# Side-chain swaps in a nanobody against a HicB-like antitoxin

The target was a bacterial protein containing a HicB-like antitoxin domain: MRYLVVIEKGSDNYSAYLPDVPGCVAAGRTPEETLQLLAEALELHLEGLKEDGLPIPTPTSVANYIEIEHVSAG

The starting binder was a 126-residue nanobody: EVQLVESGGGLVQPGGSLRLSCAASGRTFSIDIMAWYRQAPGKGRELVAGIYSYGRAAYADSVKGRFTISRDNAKNTLYLQMNSLRPEDTAVYYCVALTEGNAISPYTLRAGKDYWGQGTLVTVSS

Modelled complex:
Amino acid sequence: MRYLVVIEKGSDNYSAYLPDVPGCVAAGRTPEETLQLLAEALELHLEGLKEDGLPIPTPTSVANYIEIEHVSAG
Amino acid sequence: EVQLVESGGGLVQPGGSLRLSCAASGRTFSIDIMAWYRQAPGKGRELVAGIYSYGRAAYADSVKGRFTISRDNAKNTLYLQMNSLRPEDTAVYYCVALTEGNAISPYTLRAGKDYWGQGTLVTVSS
Repeated sequence: MRYLVVIEKGSDNYSAYLPDVPGCVAAGRTPEETLQLLAEALELHLEGLKEDGLPIPTPTSVANYIEIEHVSAG
Repeated sequence: EVQLVESGGGLVQPGGSLRLSCAASGRTFSIDIMAWYRQAPGKGRELVAGIYSYGRAAYADSVKGRFTISRDNAKNTLYLQMNSLRPEDTAVYYCVALTEGNAISPYTLRAGKDYWGQGTLVTVSS
């Protein structure tokens, strides 16, 4: 089972979240660090849901890219 | 070190409103992610609302449309406007802040020494 992760670059850091797992987020200095922190948090989060007898979120999100031709700025 | 102090709780009737505040003070307050969590008696902690990177706001399904999270950077204060309150909203509400090198969810926050502070109690009752 795998979940989509979105990593966003800020001014001096990165943040990451999962569209299908609300409330589980991480912040880090690099994309790799941020993803590792999120993965550790996600594992604990899912285990906590299971221990509480709550549903495990179903991964339903996918990501894709749309190719856009160059747009000239005036 | 950063201290987070919650206030604004109280007793309110169903259908009423409250505005919670979280004042940040201390050494450095450069925080990209802030959130409100709550804990009802005898239950675990749950996310209520958060402000994430680039000002993105997220809400628990149980509070969408009724609660609004906002942040006043000039005052280093996080707010939670709670409208249309229900008895199920009765809980101690905690403010949380996340700096780089950390992650947060209702199940990943440290227990014990990582005190949430005292929180602010909201009671929704006739």

All structures and binding outcomes here were computed, not measured. Residues are numbered sequentially along each chain, without an antibody numbering scheme.

The site combined strands and loops, including target Glu8, Ser15, Tyr17 and Val25 to Ala27, with a helical face running from Leu37 to Asp52. The nanobody's first two binding loops, CDR1 and CDR2, met the strands and the loop around target Asn13. Its third, CDR3, paired backbone to backbone with target Val25 and Ala27 and continued across the helix. Each candidate was compared with the parent sequence, meaning the best design up to that point.

## Y107D

The swap Y107D in CDR3 scored below the starting design. Binder Tyr107 had rested against target His45, Gly48, Leu49 and Asp52, and hydrogen-bonded to Asp52. With aspartate, the complex could not be modelled reliably. Losing the ring and bringing a negative charge near target Asp52 were both plausible causes.

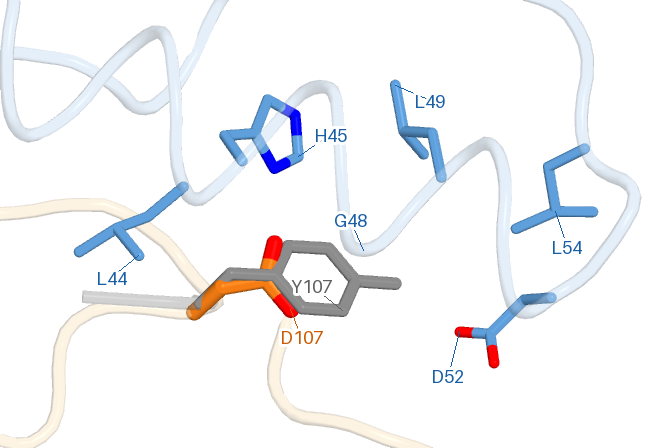
Y107D near target His45, Gly48, Leu49 and Asp52, with the old side chain gray, the new one orange and target residues blue. Each close-up shows one of several predicted models, with close polar atoms joined by dashes; some don't hold up in repeat predictions, and the text doesn't count them.

## Y54R

Predicted affinity rose with Y54R in CDR2. The tyrosine had lain against target Lys9 and Gly10 and hydrogen-bonded to their backbones, whereas arginine kept only the bond to Lys9. Elsewhere, binder Ile33, Tyr52 and Leu98 gained packing against target Ser15, Tyr17 and Ala27, respectively. The benefit may therefore have come from how the wider interface settled. Y54R entered the parent sequence.

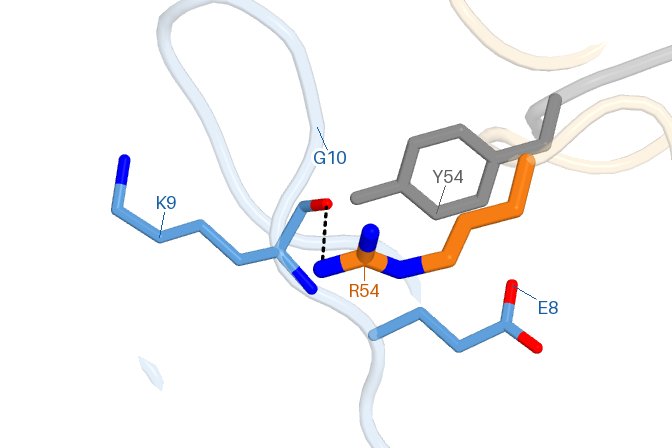
Y54R beside target Glu8, Lys9 and Gly10.

## D32S/Y52F/P106A

D32S/Y52F/P106A, with one swap in each CDR, ranked lower than the parent sequence. Binder Ser32 lacked the aspartate's hydrogen bonds to target Ser11 and Asn13, Phe52 kept target Val25 but lost Tyr17, and Ala106 only grazed target His45, where proline had packed. Binder Leu47 and Leu98 also lost contacts. The interface thinned in several places, so no single swap could be blamed.

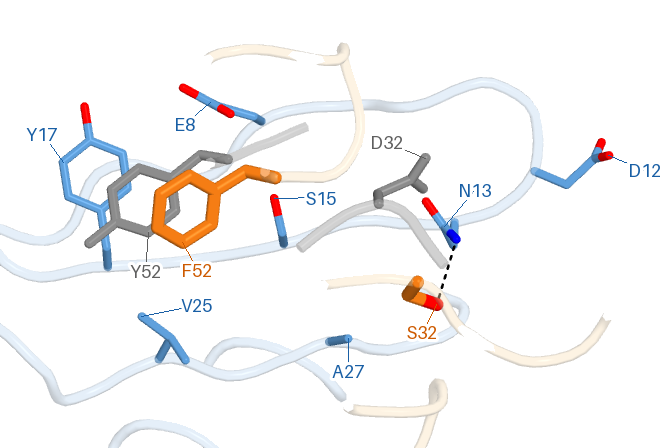
Y52F and D32S with target Asn13, Ser15, Tyr17, Val25 and Ala27.

## L98E

L98E in CDR3 was predicted to be damaging. The leucine had covered target Val25, Ala26 and Ala27, and the glutamate candidate yielded no dependable binding arrangement. Those small nonpolar side chains offer nothing to compensate a buried charge, which probably made glutamate a poor match.

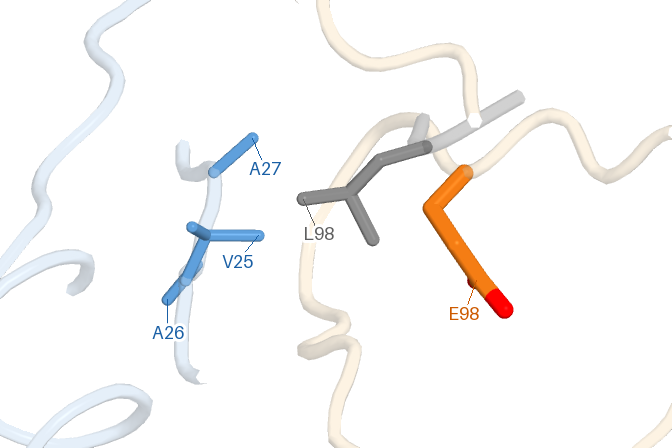
L98E against target Val25, Ala26 and Ala27.

## R56N

The CDR2 swap R56N was predicted to be tolerated, with no clear gain or loss, and the parent sequence stayed as it was. Arginine had formed a salt bridge with target Glu8 and both packed against and hydrogen-bonded to Tyr17. Asparagine scarcely reached Glu8, and binder Ile104 lost its packing with target Val25. The salt bridge apparently contributed little on balance, as can happen when water competes for charged groups.

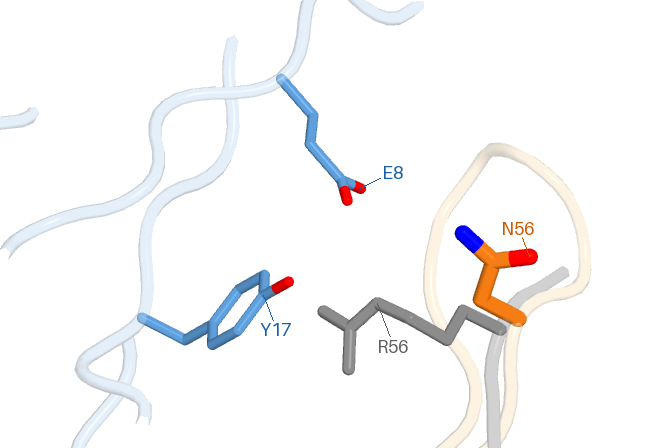
R56N alongside target Glu8 and Tyr17.

## S53R

S53R, also in CDR2, brought a predicted loss. The serine had hydrogen-bonded to target Glu8 and Ser15, while arginine merely brushed Ser11 and Asn13. Despite its positive charge, it formed no salt bridge with Glu8, suggesting that a short polar group fitted the local geometry better.

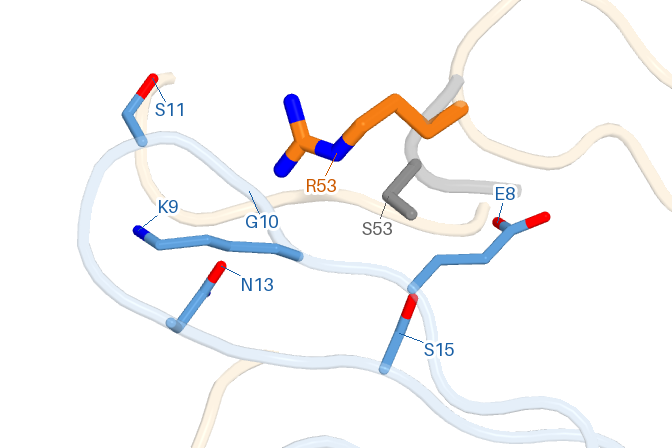
S53R among target Glu8, Ser11, Asn13 and Ser15.

## R56A/L98W/I104V

The candidate carrying R56A/L98W/I104V scored far below the parent sequence. Binder Arg56 had engaged target Glu8 and Tyr17, while Leu98 and Ile104 had both leaned on target Val25. No trustworthy placement emerged after the swaps. Tryptophan may have crowded the strand while the shorter valine covered it less well, but their effects could not be separated from each other or from R56A.

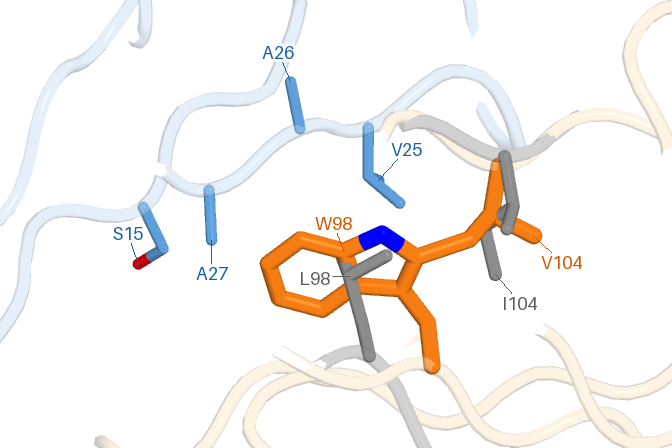
I104V and L98W with target Ser15, Val25, Ala26 and Ala27.

## S105H

With S105H in CDR3, predicted affinity fell. Serine had nestled against target Cys24 and His45, forming a hydrogen bond to the latter. Histidine instead met target Ala41 and Leu44. Binder Pro106 gained contact with target Gly23, but Thr108 lost target Ala41, and Ile33 and Ser53 lost their contacts with target Ser15. The larger side chain seemed to disturb the fit well beyond its own position.

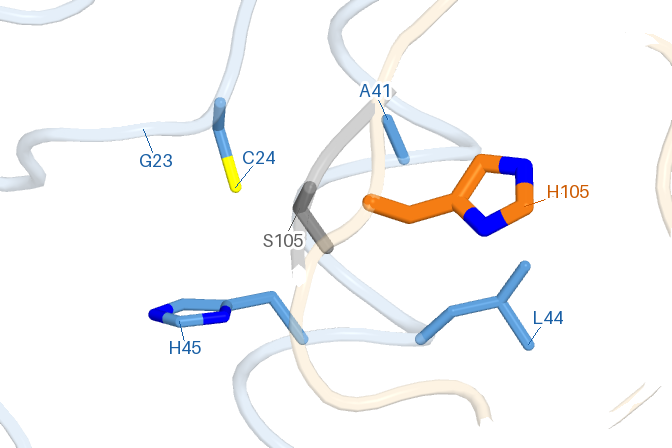
S105H near target Cys24, Ala41, Leu44 and His45.

## S53L/R54D/S105H

A large predicted loss followed S53L/R54D/S105H. In the parent sequence, Ser53 had hydrogen-bonded to target Glu8 and Ser15, Arg54 to the backbone of target Lys9, and Ser105 to target His45. The new complex was too uncertain to interpret. Since S105H alone had cost less, the CDR2 swaps probably added to the damage, perhaps by removing a hydroxyl and placing an acid near target Glu8.

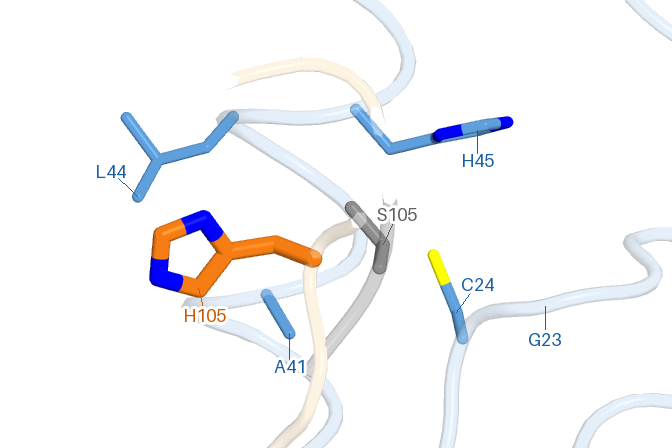
The S105H swap of this candidate, with target Cys24, Ala41, Leu44 and His45.

## L98K

L98K ranked lower than the parent sequence. Lysine replaced the leucine that had covered target Val25 to Ala27, and the binder could no longer be placed with confidence. Both charge signs had now fared poorly here, which pointed to a need for nonpolar packing against this strand.

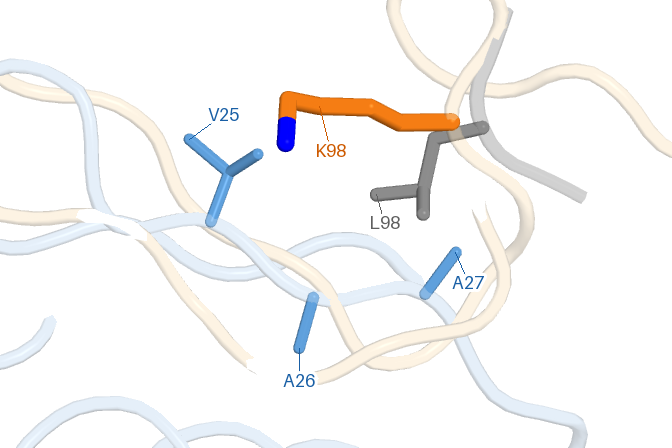
L98K laid onto the pose of the parent sequence, beside target Val25, Ala26 and Ala27.

## T108G

Predicted affinity fell when CDR3 received T108G. Threonine had sat against target Ala41 and Leu44 on the helix, and the glycine candidate had no well-defined binding mode. Glycine removes the side chain and makes the backbone more flexible, and either effect could have loosened the loop's hold.

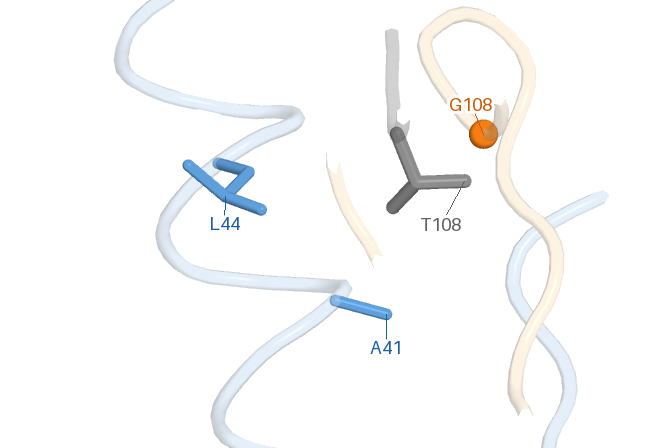
T108G facing target Ala41 and Leu44.

## A103R

The CDR3 swap A103R was predicted to be severely damaging. Alanine had tucked against target Ala26 and Leu37, where strand met helix. The arginine candidate gave no reliable structure from which to read contacts. A long, charged side chain may have been hard to accommodate at this nonpolar junction.

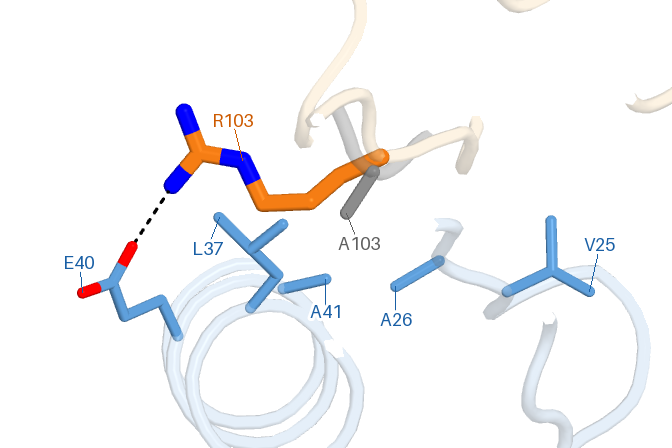
A103R with target Ala26, Leu37, Glu40 and Ala41.

## R54N/N102A/Y107F

R54N/N102A/Y107F scored far above the parent sequence, and all three swaps were carried forward. In CDR2, Asn54 hydrogen-bonded to target Glu8, replacing arginine's bond to the Lys9 backbone. In CDR3, Ala102 preserved the backbone pairing with target Ala27. Phe107 stayed against target His45, Gly48 and Leu49 without the tyrosine's bond to Asp52, suggesting that the ring mattered more than its hydroxyl.

Contacts shifted elsewhere too. Binder Asp32 gained packing with target Ala27, and Ile33 moved from target Ser15 to Ala26 and Ala27, while framework Tyr37 and Leu47 lost target Gly23 and Pro22, respectively. None of the swaps was tried alone, so the predicted gain belonged to the combination.

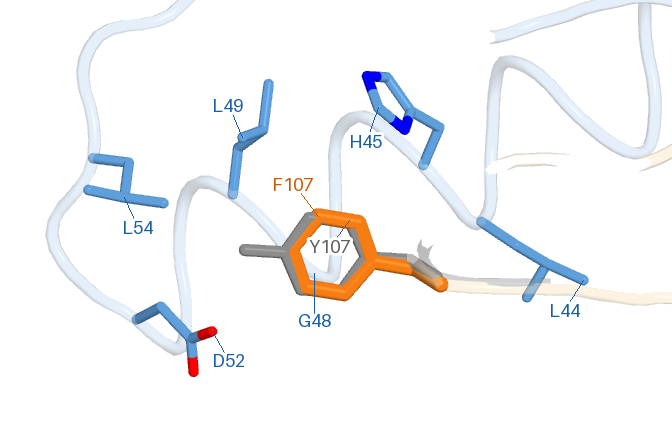
Y107F against target His45, Gly48, Leu49 and Asp52.

## Y52T

Y52T in CDR2 produced a large predicted gain and joined the parent sequence. Just before the swap, tyrosine had contacted target Ser15 and Val25 to Ala27, with hydrogen bonds to the Ala16 and Ala26 backbones. Threonine retained packing with Ser15, Val25 and Ala27 and hydrogen-bonded to Ser15.

Binder Asn54 also gained packing with target Ser15 and a bond to the Glu8 backbone, while Ile33 exchanged target Ala27 for Val25. A compact side chain with its own hydroxyl may have let CDR2 sit more snugly on the strands.

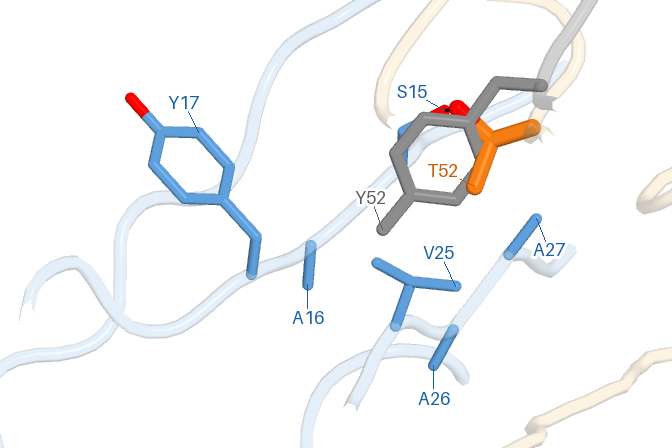
Y52T among target Ser15, Ala16, Val25, Ala26 and Ala27.

## S30K

The CDR1 swap S30K ranked level with the parent sequence and was not kept. Serine had only skimmed target Asp12, and lysine found no lasting partner. At this edge of the interface, a nearby opposite charge was not enough to create a salt bridge.

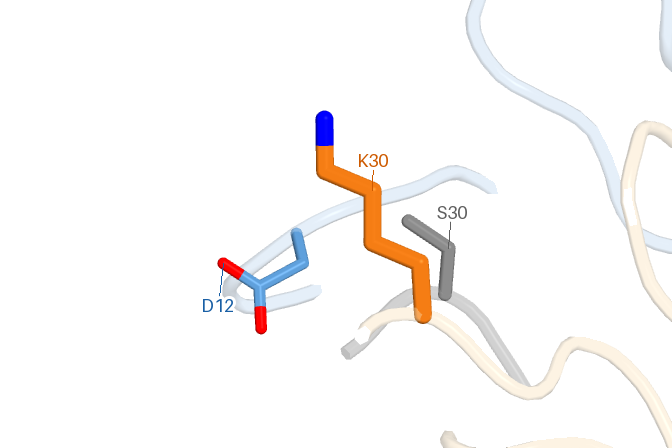
S30K near target Asp12.

## R56H

Predicted affinity was essentially unchanged by R56H, so arginine remained. Histidine replaced the salt bridge to target Glu8 with a hydrogen bond and packing, and still lay against Tyr17 without bonding to it. Binder Asn54 lost its hydrogen bond to target Ser15. Together with R56N, this suggested that position 56 did not require a positive charge.

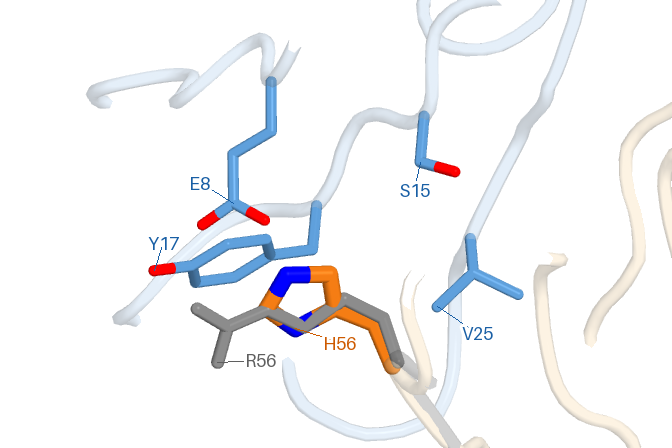
R56H with target Glu8, Ser15 and Tyr17.

## I104L

I104L in CDR3 scored about the same as the parent sequence and was not carried forward. Leucine reproduced both the isoleucine's backbone hydrogen bond with target Val25 and its packing there. Binder Ser30 gained hydrogen bonds to target Asp12, to no evident advantage. Either branched hydrophobic side chain appeared to suit the position.

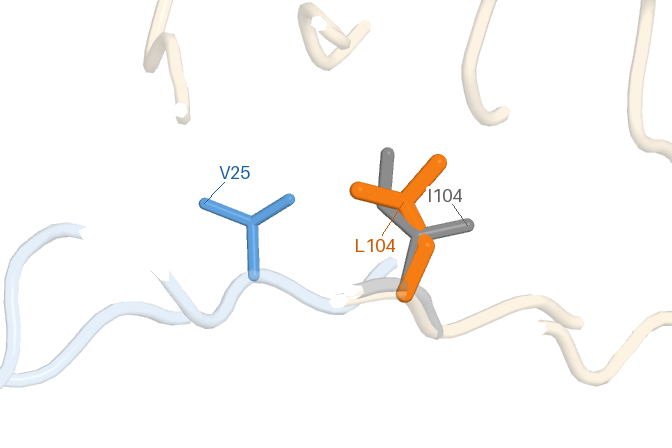
I104L beside target Val25.

## A103W/F107Y/T108Y

The CDR3 combination A103W/F107Y/T108Y was predicted to be tolerated, ranking alongside the parent sequence without replacing it. Trp103 kept the alanine's contacts with target Ala26 and Leu37, extended to Glu40, Ala41 and Leu44, and hydrogen-bonded to Glu40. Binder Tyr107 bonded to target Asp52 but packed only against His45, and Tyr108 held target Leu44 but lost Ala41. Binder Ser105 lost its packing with target Cys24 and its bond to His45.

Gains and losses may have cancelled. Because tryptophan could fit at position 103 in this setting, size alone seemed unlikely to explain the A103R result.

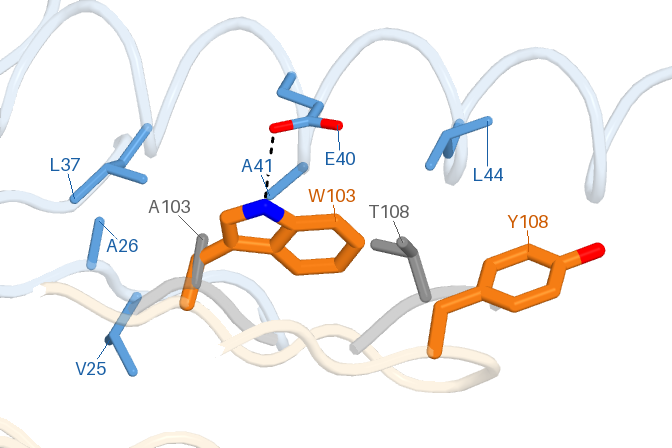
A103W and T108Y with target Ala26, Leu37, Glu40, Ala41 and Leu44.

## The final design: Y52T/Y54N/N102A/Y107F

The best design overall was the candidate made by Y52T: EVQLVESGGGLVQPGGSLRLSCAASGRTFSIDIMAWYRQAPGKGRELVAGITSNGRAAYADSVKGRFTISRDNAKNTLYLQMNSLRPEDTAVYYCVALTEGAAISPFTLRAGKDYWGQGTLVTVSS

It differed from the start by Y52T/Y54N/N102A/Y107F, ranked far higher, and had a confidently predicted interface.

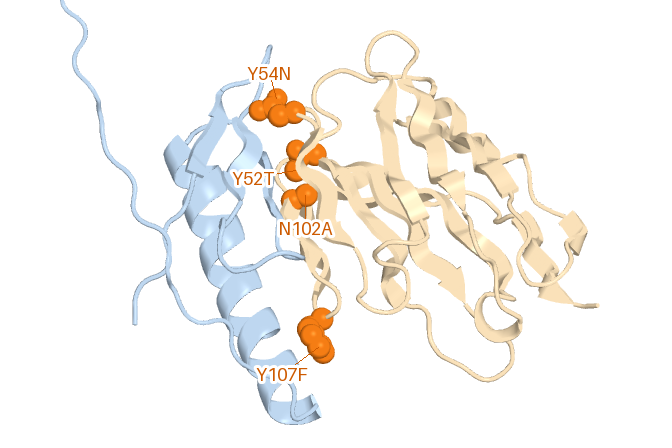
The final complex, with the target pale blue, the binder pale orange and the side chains changed by Y52T/Y54N/N102A/Y107F as orange spheres.

## What this target wants from a binder

The predictions favored a CDR3 that paired its backbone with target Val25 and Ala27 through binder positions 104 and 102, supported by leucine at 98 and isoleucine or leucine at 104. Toward the helix, they favored an uncharged, largely nonpolar residue at 103, a small hydroxyl at 105 for target His45, an aromatic ring at 107, and a side chain at 108 able to reach target Leu44.

In CDR2, compact polar residues came out ahead. Threonine at 52 had the clearest individual support, serine outranked arginine at 53, and asparagine at 54 belonged to a strongly advantageous combination. Binder positions 30 and 56 accepted the single swaps tried with little effect.

The predictions argued against charge at binder position 98, arginine at 53 or 103, histidine at 105, aspartate at 107 and glycine at 108. Overall, they favored nonpolar cover over the target's strand and helix, bordered by short hydrogen-bonding side chains.